# Fitting a nanobody to a helical face of a barstar-domain protein

The site posed a mixed chemical problem: exposed isoleucines and aromatic rings lay among acidic and basic side chains. A binder had to cover the greasy surface without leaving its polar neighbours short of water or a partner. The target was a barstar (barnase inhibitor) domain-containing protein from Pontibacter, and the binder was a nanobody. Nothing was measured; all structures and binding outcomes were computational predictions.

Target sequence: MPVFQNTPEEWQRLDWSILQNGYTCLYSRPEFLIIDISWFRKERYRVMEFDCSRWAEEQKMHDELKQKLRFPDTYASNFGALKESLKEITVTGKGMVLVLHHFDTVEKETAQILLDILSKASQWHLLLGERLLTLLQVDDPQITYEPVGARPIAWNPHEWLDIP

Starting nanobody: QVQLQESGGGLVQPGGSLRLSCAASGFTFSKSFMYWVRQAPEKGLEWVSVITPNTDTAYYADSVKGRFTVSRDNAKNTLYLQMNSLKPEDAAQYYCAKMPDYNKGGSTNVRGQGTQVTVSS

The two are predicted to dock like this:
Amino acid sequence: MPVFQNTPEEWQRLDWSILQNGYTCLYSRPEFLIIDISWFRKERYRVMEFDCSRWAEEQKMHDELKQKLRFPDTYASNFGALKESLKEITVTGKGMVLVLHHFDTVEKETAQILLDILSKASQWHLLLGERLLTLLQVDDPQITYEPVGARPIAWNPHEWLDIP
Amino acid sequence: QVQLQESGGGLVQPGGSLRLSCAASGFTFSKSFMYWVRQAPEKGLEWVSVITPNTDTAYYADSVKGRFTVSRDNAKNTLYLQMNSLKPEDAAQYYCAKMPDYNKGGSTNVRGQGTQVTVSS
Repeated sequence: MPVFQNTPEEWQRLDWSILQNGYTCLYSRPEFLIIDISWFRKERYRVMEFDCSRWAEEQKMHDELKQKLRFPDTYASNFGALKESLKEITVTGKGMVLVLHHFDTVEKETAQILLDILSKASQWHLLLGERLLTLLQVDDPQITYEPVGARPIAWNPHEWLDIP
Repeated sequence: QVQLQESGGGLVQPGGSLRLSCAASGFTFSKSFMYWVRQAPEKGLEWVSVITPNTDTAYYADSVKGRFTVSRDNAKNTLYLQMNSLKPEDAAQYYCAKMPDYNKGGSTNVRGQGTQVTVSS
């Protein structure tokens, strides 16, 4: 069964846009993040929120991910384990959305590894008909990231609305 | 066509109150996210509040939380911002805005012309 129907109504959906454009989406304007989180909640997505500003040590990142995503007690707190554990999370209902607040506080090399791992986890779940998406909140609207899998890290399309 | 018109701005003393209104037309107001933003001279755009459509759930910037209340009257197609305990840093041009539709190509700026709030100290 397809994850979506091939119709104009489906093409206009927020989840379609993010899944088509690399599984992750950047936000710097809080109003649009709030609106999109509300949209996902209304659509019966499970929304999980994380505070990356508390990830000063990499172990604290692993601790929050393990706790909130309920990784097994055997989780080894490394990126290999993270990659495998994200494939094994239970995605029920319409899907799951991870919201990473203050993502630009994460050291750049680590952030690139996370973006790759999250994108691959989303791709894996999509093969199983499961929707896993990530919203990345940043405080710096000028932040840049390298492409993942030859795809640029996409910004929410409303980020450039010209409001005086 | 979508139209938004803000009103209710003016001059107040610190600690005073104002109520802003935003008259809306040209769209299904009751189904739209509506939000307030503001811009002070020589400053960037600052988000103030957002209100959801069906549940009228409201969210606020930390700088205004507890002092400002956003509300809507769907029968009158009107968005409101009650501003209490006003501070000099609240002085700005206030705009209401409608959330644009996703995936329609080329985002349109859907906001009013704004209303000026001045706080004299």

Each trial was built on, and compared with, the best design so far, called the reference.

## Trial 1: Tyr102 to Trp

Tyr102, in the binder's CDR3 loop, lay against target Leu14, Asp36 and His158 and hydrogen-bonded to Asp36. Swapping it for Trp gave a poorer predicted binder. The variant could not be placed reliably, but losing the hydroxyl and enlarging the ring may both have hurt.

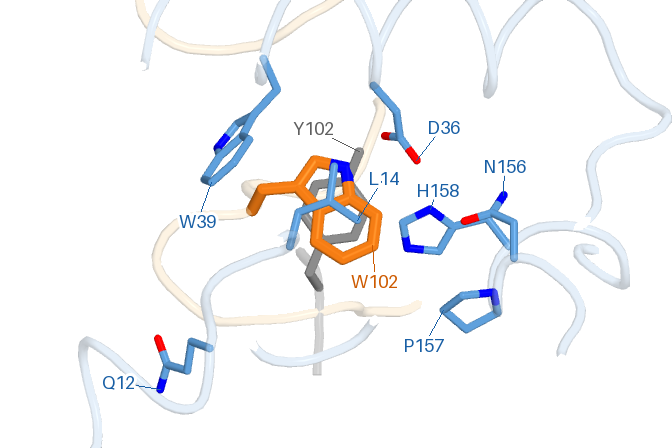
Tyr102 to Trp, overlaid on the reference pose, with the old side chain gray, the new one orange and target residues, including Leu14, Asp36 and His158, blue. Only one of the repeated predictions is pictured each time, with dashes for its possible hydrogen bonds; only those that persist from model to model count as bonds in the text.

## Trial 2: Asn103 to Tyr

Next along CDR3, Asn103 touched target Gln12 and hydrogen-bonded to the backbone of target Trp11 and Arg13. With Tyr there, the nanobody was a poorer predicted binder. Its pose was uncertain; perhaps the ring could not reproduce the small amide's bonds.

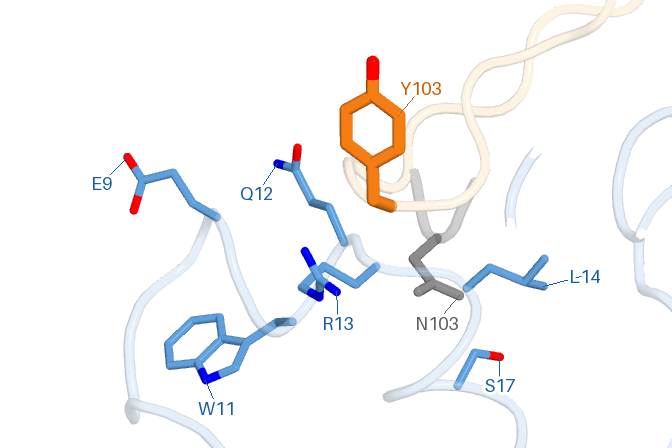
Asn103 to Tyr, overlaid on the reference pose near target Trp11, Gln12 and Arg13.

## Trial 3: Tyr35 to Phe and Thr108 to Asp

Binder Tyr35 in CDR1, resting on target Glu31 and Phe32, became Phe, while Thr108 in CDR3, grazing target Leu161, became Asp. The pair made a poorer predicted binder. No dependable model emerged, and the missing hydroxyl could not be separated from the added charge as a cause.

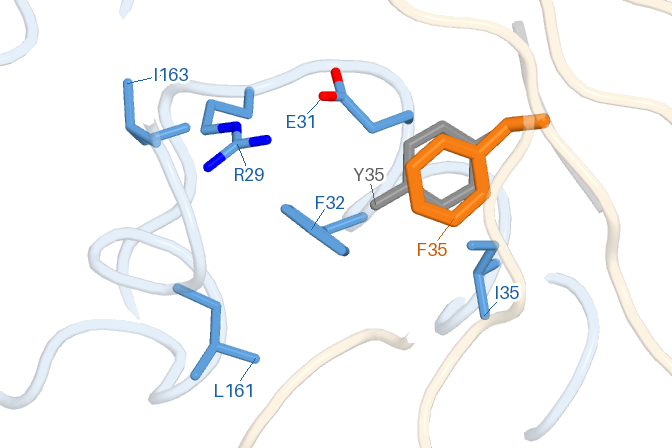
Binder Tyr35 to Phe, beside target Glu31, Phe32 and Ile35.

## Trial 4: Phe33 to Leu and Asn54 to Ile

Leu replaced CDR1 Phe33, which covered target Ile35 and Ser38, and Ile replaced CDR2 Asn54, which only brushed target Lys42. This was a poorer predicted binder, with no trustworthy placement. Leucine may have covered the helix less well than a flat ring, though either swap could have been responsible.

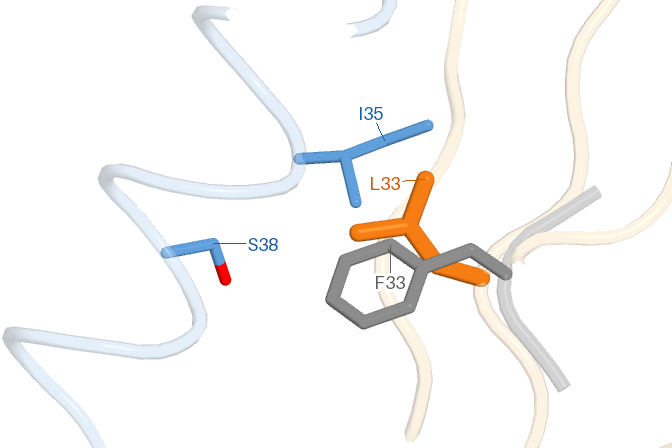
Phe33 to Leu, with target Ile35 and Ser38.

## Trial 5: Asn109 to Tyr

Asn109 in CDR3 made glancing contact with target Asp162 and Ile163. Changing it to Tyr produced a poorer predicted binder, so the starting design remained the reference. The new contacts were unresolved, leaving crowding by the ring as only a guess.

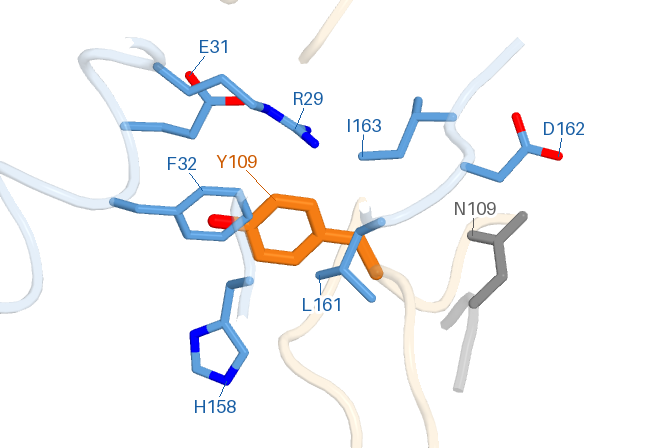
Asn109 to Tyr, overlaid on the reference pose near target Leu161, Asp162 and Ile163.

## Trial 6: Met99 to Pro

At the base of CDR3, Met99 reached target Phe32, Ile35 and His158. Proline in its place made a better predicted binder, which became the reference.

Pro99 touched only target Ile35, but contacts shifted around it. Binder Tyr102 gained target Trp39, binder Asn109 gained target Phe32, and the backbone of binder Gly105 hydrogen-bonded to target Gln12. In exchange, binder Leu45 left target Ile163, binder Pro100 left target Leu161, and binder Asn103 lost its bond to target Trp11. Proline restricts the backbone, and the resulting loop shape probably mattered more than methionine's reach.

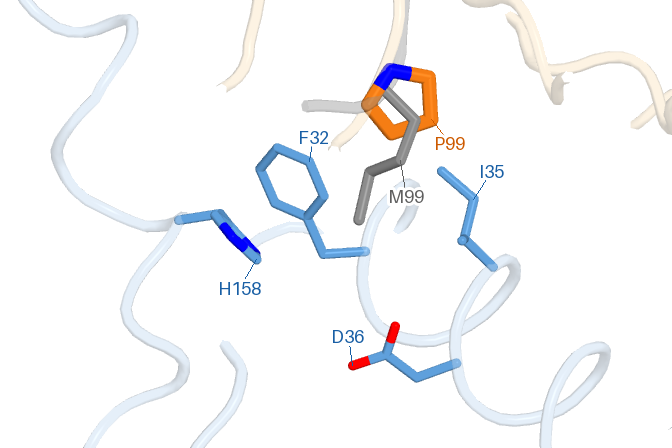
Met99 to Pro, among target Phe32, Ile35, Asp36 and His158.

## Trial 7: Asn109 to Ser

In the new reference, binder Asn109 leaned on target Phe32 and Leu161. Shortening it to Ser left a poorer predicted binder whose position on the target was unclear. Since Tyr had also fared worse, albeit before the proline swap, this spot may have suited a side chain of intermediate size.

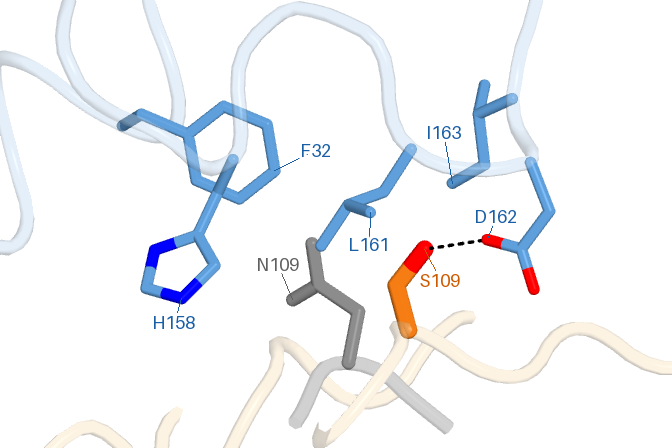
Asn109 to Ser, near target Phe32, His158 and Leu161.

## Trial 8: Asn103 to Asp and Thr108 to Lys

Binder Asn103, by now just skimming target Trp39 and Glu43, became Asp, and binder Thr108, which had no lasting target contact, became Lys. The result was a far better predicted binder, and both swaps were carried forward.

Asp103 lightly touched target Gln12, and Lys108 found no regular partner. Binder Pro100 regained target Leu161, while binder Asn109 lost target Phe32. These small shifts did not explain so large a gain, and neither swap was tested alone.

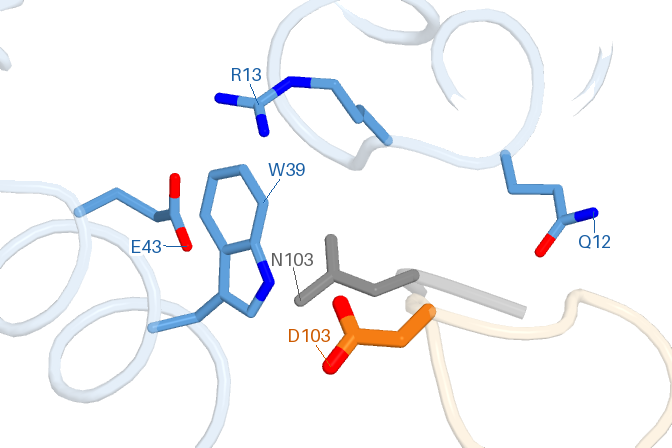
Asn103 to Asp, with target Gln12, Arg13, Trp39 and Glu43.

## Trial 9: Thr55 to Ser and Lys104 to Tyr

CDR2 Thr55, without a consistent target contact, was changed to Ser, and CDR3 Lys104, at the edge of target Gln12, to Tyr. Together they gave a far poorer predicted binder. Contacts at those positions were unchanged, but binder Pro100 and Asn109 both came off target Leu161. That suggested an indirect disturbance of CDR3, attributable to neither swap in particular.

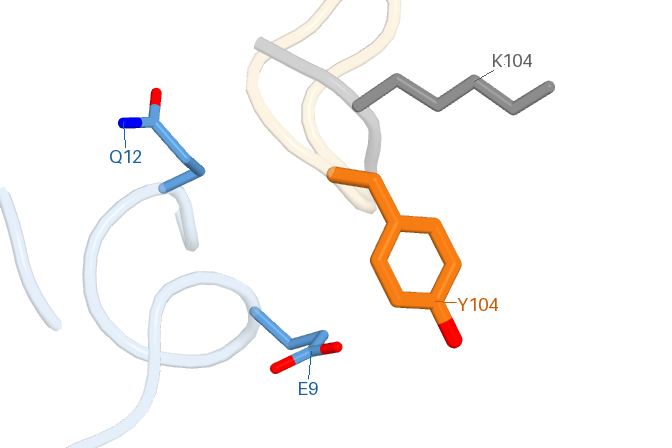
Lys104 to Tyr, beside target Glu9 and Gln12.

## Trial 10: Thr52 to Glu and Gly105 to Pro

Glu replaced CDR2 Thr52, which had no stable hold on the target, and Pro replaced CDR3 Gly105, whose backbone hydrogen-bonded to target Gln12. This variant was a better predicted binder and took over as the reference.

Glu52 grazed target Ser38, and Pro105 nestled against target Gln12 in place of the hydrogen bond. Binder Asp103 now formed a salt bridge with target Lys42, although this brought it near the like charge of target Glu43. A stiffer loop may have positioned the aspartate, but Glu52 could also have contributed.

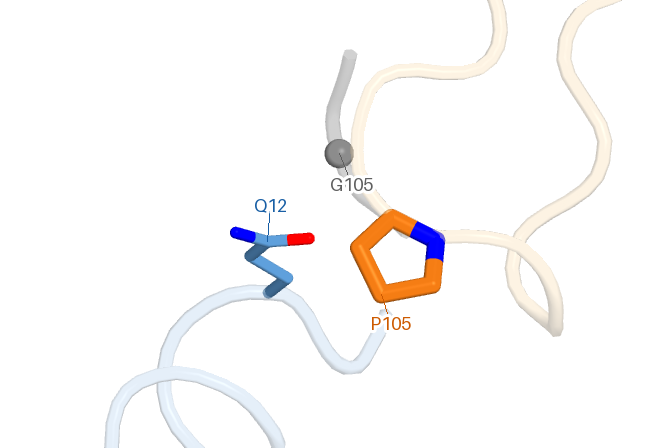
Gly105 to Pro, next to target Gln12.

## Trial 11: Asp103 to Tyr

Binder Asp103, paired with target Lys42 and close to target Glu43, was swapped for Tyr. A poorer predicted binder resulted. The ring settled on target Trp39, but that packing and the relief from repulsion apparently did not repay the lost salt bridge. Tyr had now trailed both Asn and Asp here, consistent with a preference for a small polar residue.

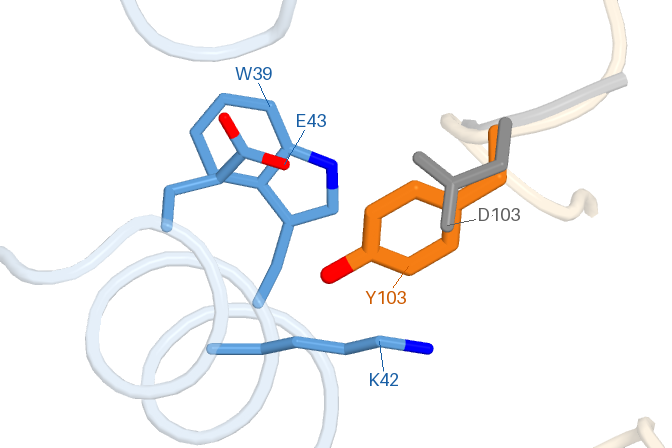
Asp103 to Tyr, with target Trp39, Lys42 and Glu43.

## Trial 12: Phe29 to Val and Pro100 to Gly

CDR1 Phe29, which made no persistent target contact, became Val, and CDR3 Pro100, seated on target His158 and Leu161, became Gly. The nanobody was a far poorer predicted binder and could not be positioned with confidence. Glycine may have loosened the loop and removed packing surface, or valine may have weakened CDR1's internal support.

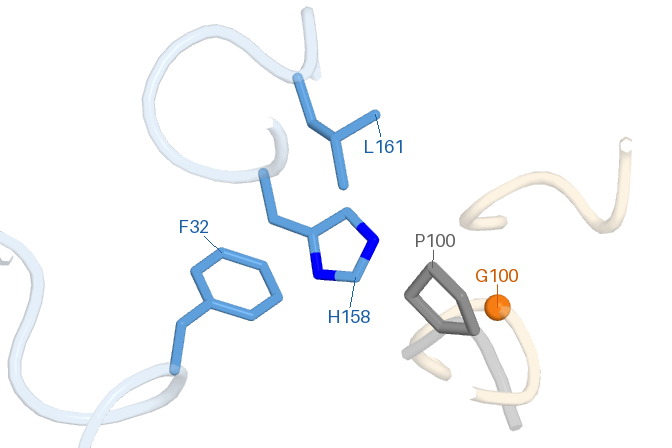
Pro100 to Gly, overlaid on the reference pose near target Phe32, His158 and Leu161.

## Trial 13: Glu52 to Gln and Tyr102 to Phe

Binder Glu52, in light contact with target Ser38, became Gln. Binder Tyr102, lodged among target Leu14, Asp36, Trp39 and His158 and hydrogen-bonded to Asp36, became Phe. These swaps yielded a far poorer predicted binder with no reliable pose. Removing the hydroxyl that served the target's carboxylate was the more obvious suspect, but the lost glutamate charge could not be excluded.

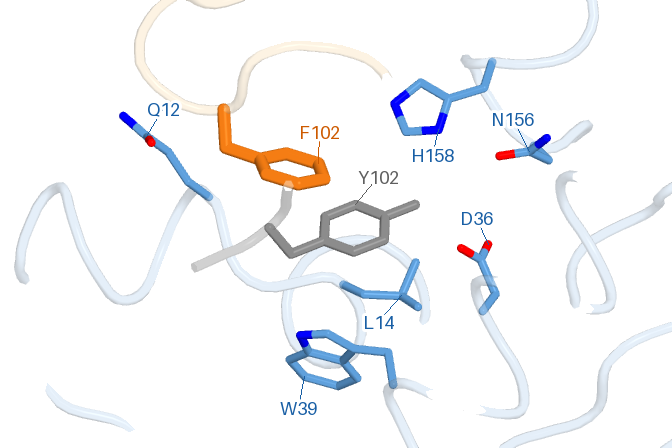
Tyr102 to Phe, overlaid on the reference pose among target Leu14, Asp36, Trp39 and His158.

## Trial 14: Tyr102 to Leu and Gly106 to Tyr

Binder Tyr102, in the same niche around target Asp36, was changed to Leu, and CDR3 Gly106, which had no regular target partner, to Tyr. This too was a far poorer predicted binder.

Leu102 touched target Ile35 and Trp39 but gave up the tyrosine's other contacts. Binder Tyr35 lost target Phe32, and binder Asp103 moved away from target Lys42 and Glu43. Tyr106 may have shared the blame, yet every replacement tried at binder position 102 lacked the hydroxyl, and every such variant fared worse.

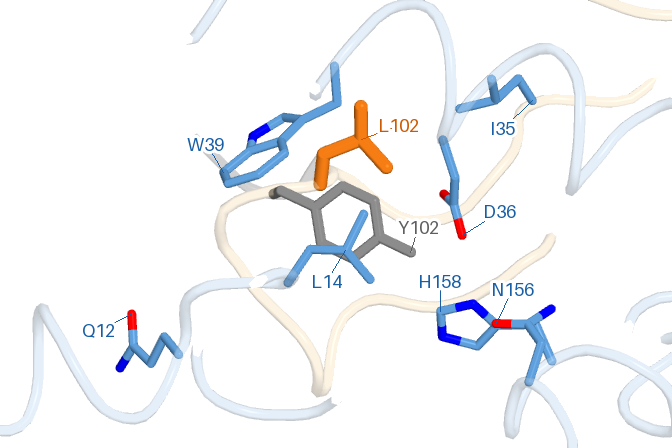
Tyr102 to Leu, among target Leu14, Ile35, Asp36, Trp39 and His158.

## Trial 15: Tyr59 to Ile

Tyr59 in CDR2 lay against target Ile34. Replacing it with Ile made a far poorer predicted binder. Ile59 still touched that residue, but the salt bridge from binder Asp103 to target Lys42 disappeared. The local contacts did not account for the drop; possibly the broad ring had helped set the angle of the whole nanobody.

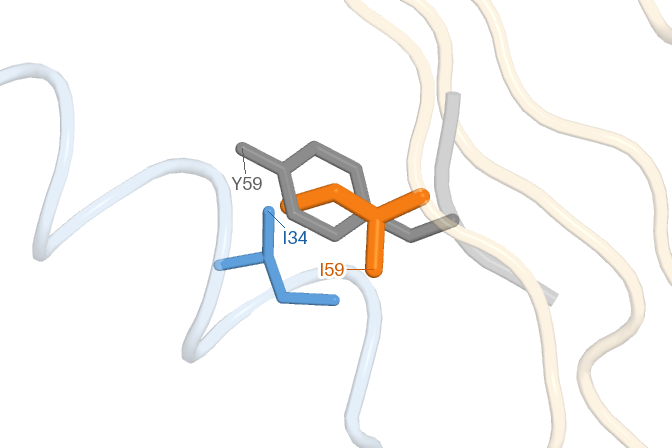
Tyr59 to Ile, against target Ile34.

## The resulting design

The best design came from trial 10 and carried Thr52 to Glu, Met99 to Pro, Asn103 to Asp, Gly105 to Pro and Thr108 to Lys. It was a far better predicted binder than the start, with a confidently modelled interface.

Its sequence: QVQLQESGGGLVQPGGSLRLSCAASGFTFSKSFMYWVRQAPEKGLEWVSVIEPNTDTAYYADSVKGRFTVSRDNAKNTLYLQMNSLKPEDAAQYYCAKPPDYDKPGSKNVRGQGTQVTVSS

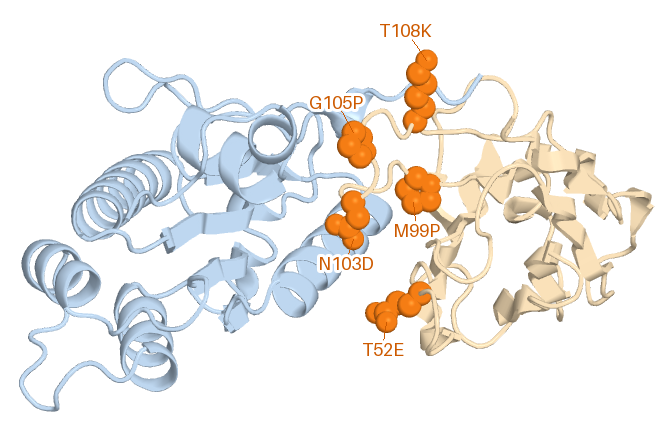
The whole final complex, with the target pale blue, the binder pale orange and side chains that differ from the start as orange spheres.

## What this target wanted from a binder

The predictions favored a largely aromatic cover for the target helix from Pro30 to Ser38, supplied by binder Phe33, Tyr35, Trp47, Val50 and Tyr59. Only Tyr59 was tested alone, and Ile was a much weaker substitute in the models.

In CDR3, they favored Tyr102 for its ring and its hydrogen bond to target Asp36, a short acidic residue at 103 facing target Lys42, and the mid-sized Asn109 against target Leu161. Binder Pro99 met target Ile35, Pro100 met target His158 and Leu161, and Pro105 met target Gln12, and these prolines probably also held the loop in shape. Binder Glu52 and Lys108 arrived in paired swaps and made little contact, so their own value remained unknown.

The predictions argued against replacing binder Tyr102, putting a bulky ring at binder position 103 or 109 and, less certainly, trimming the CDR1 aromatics or loosening CDR3 with glycine.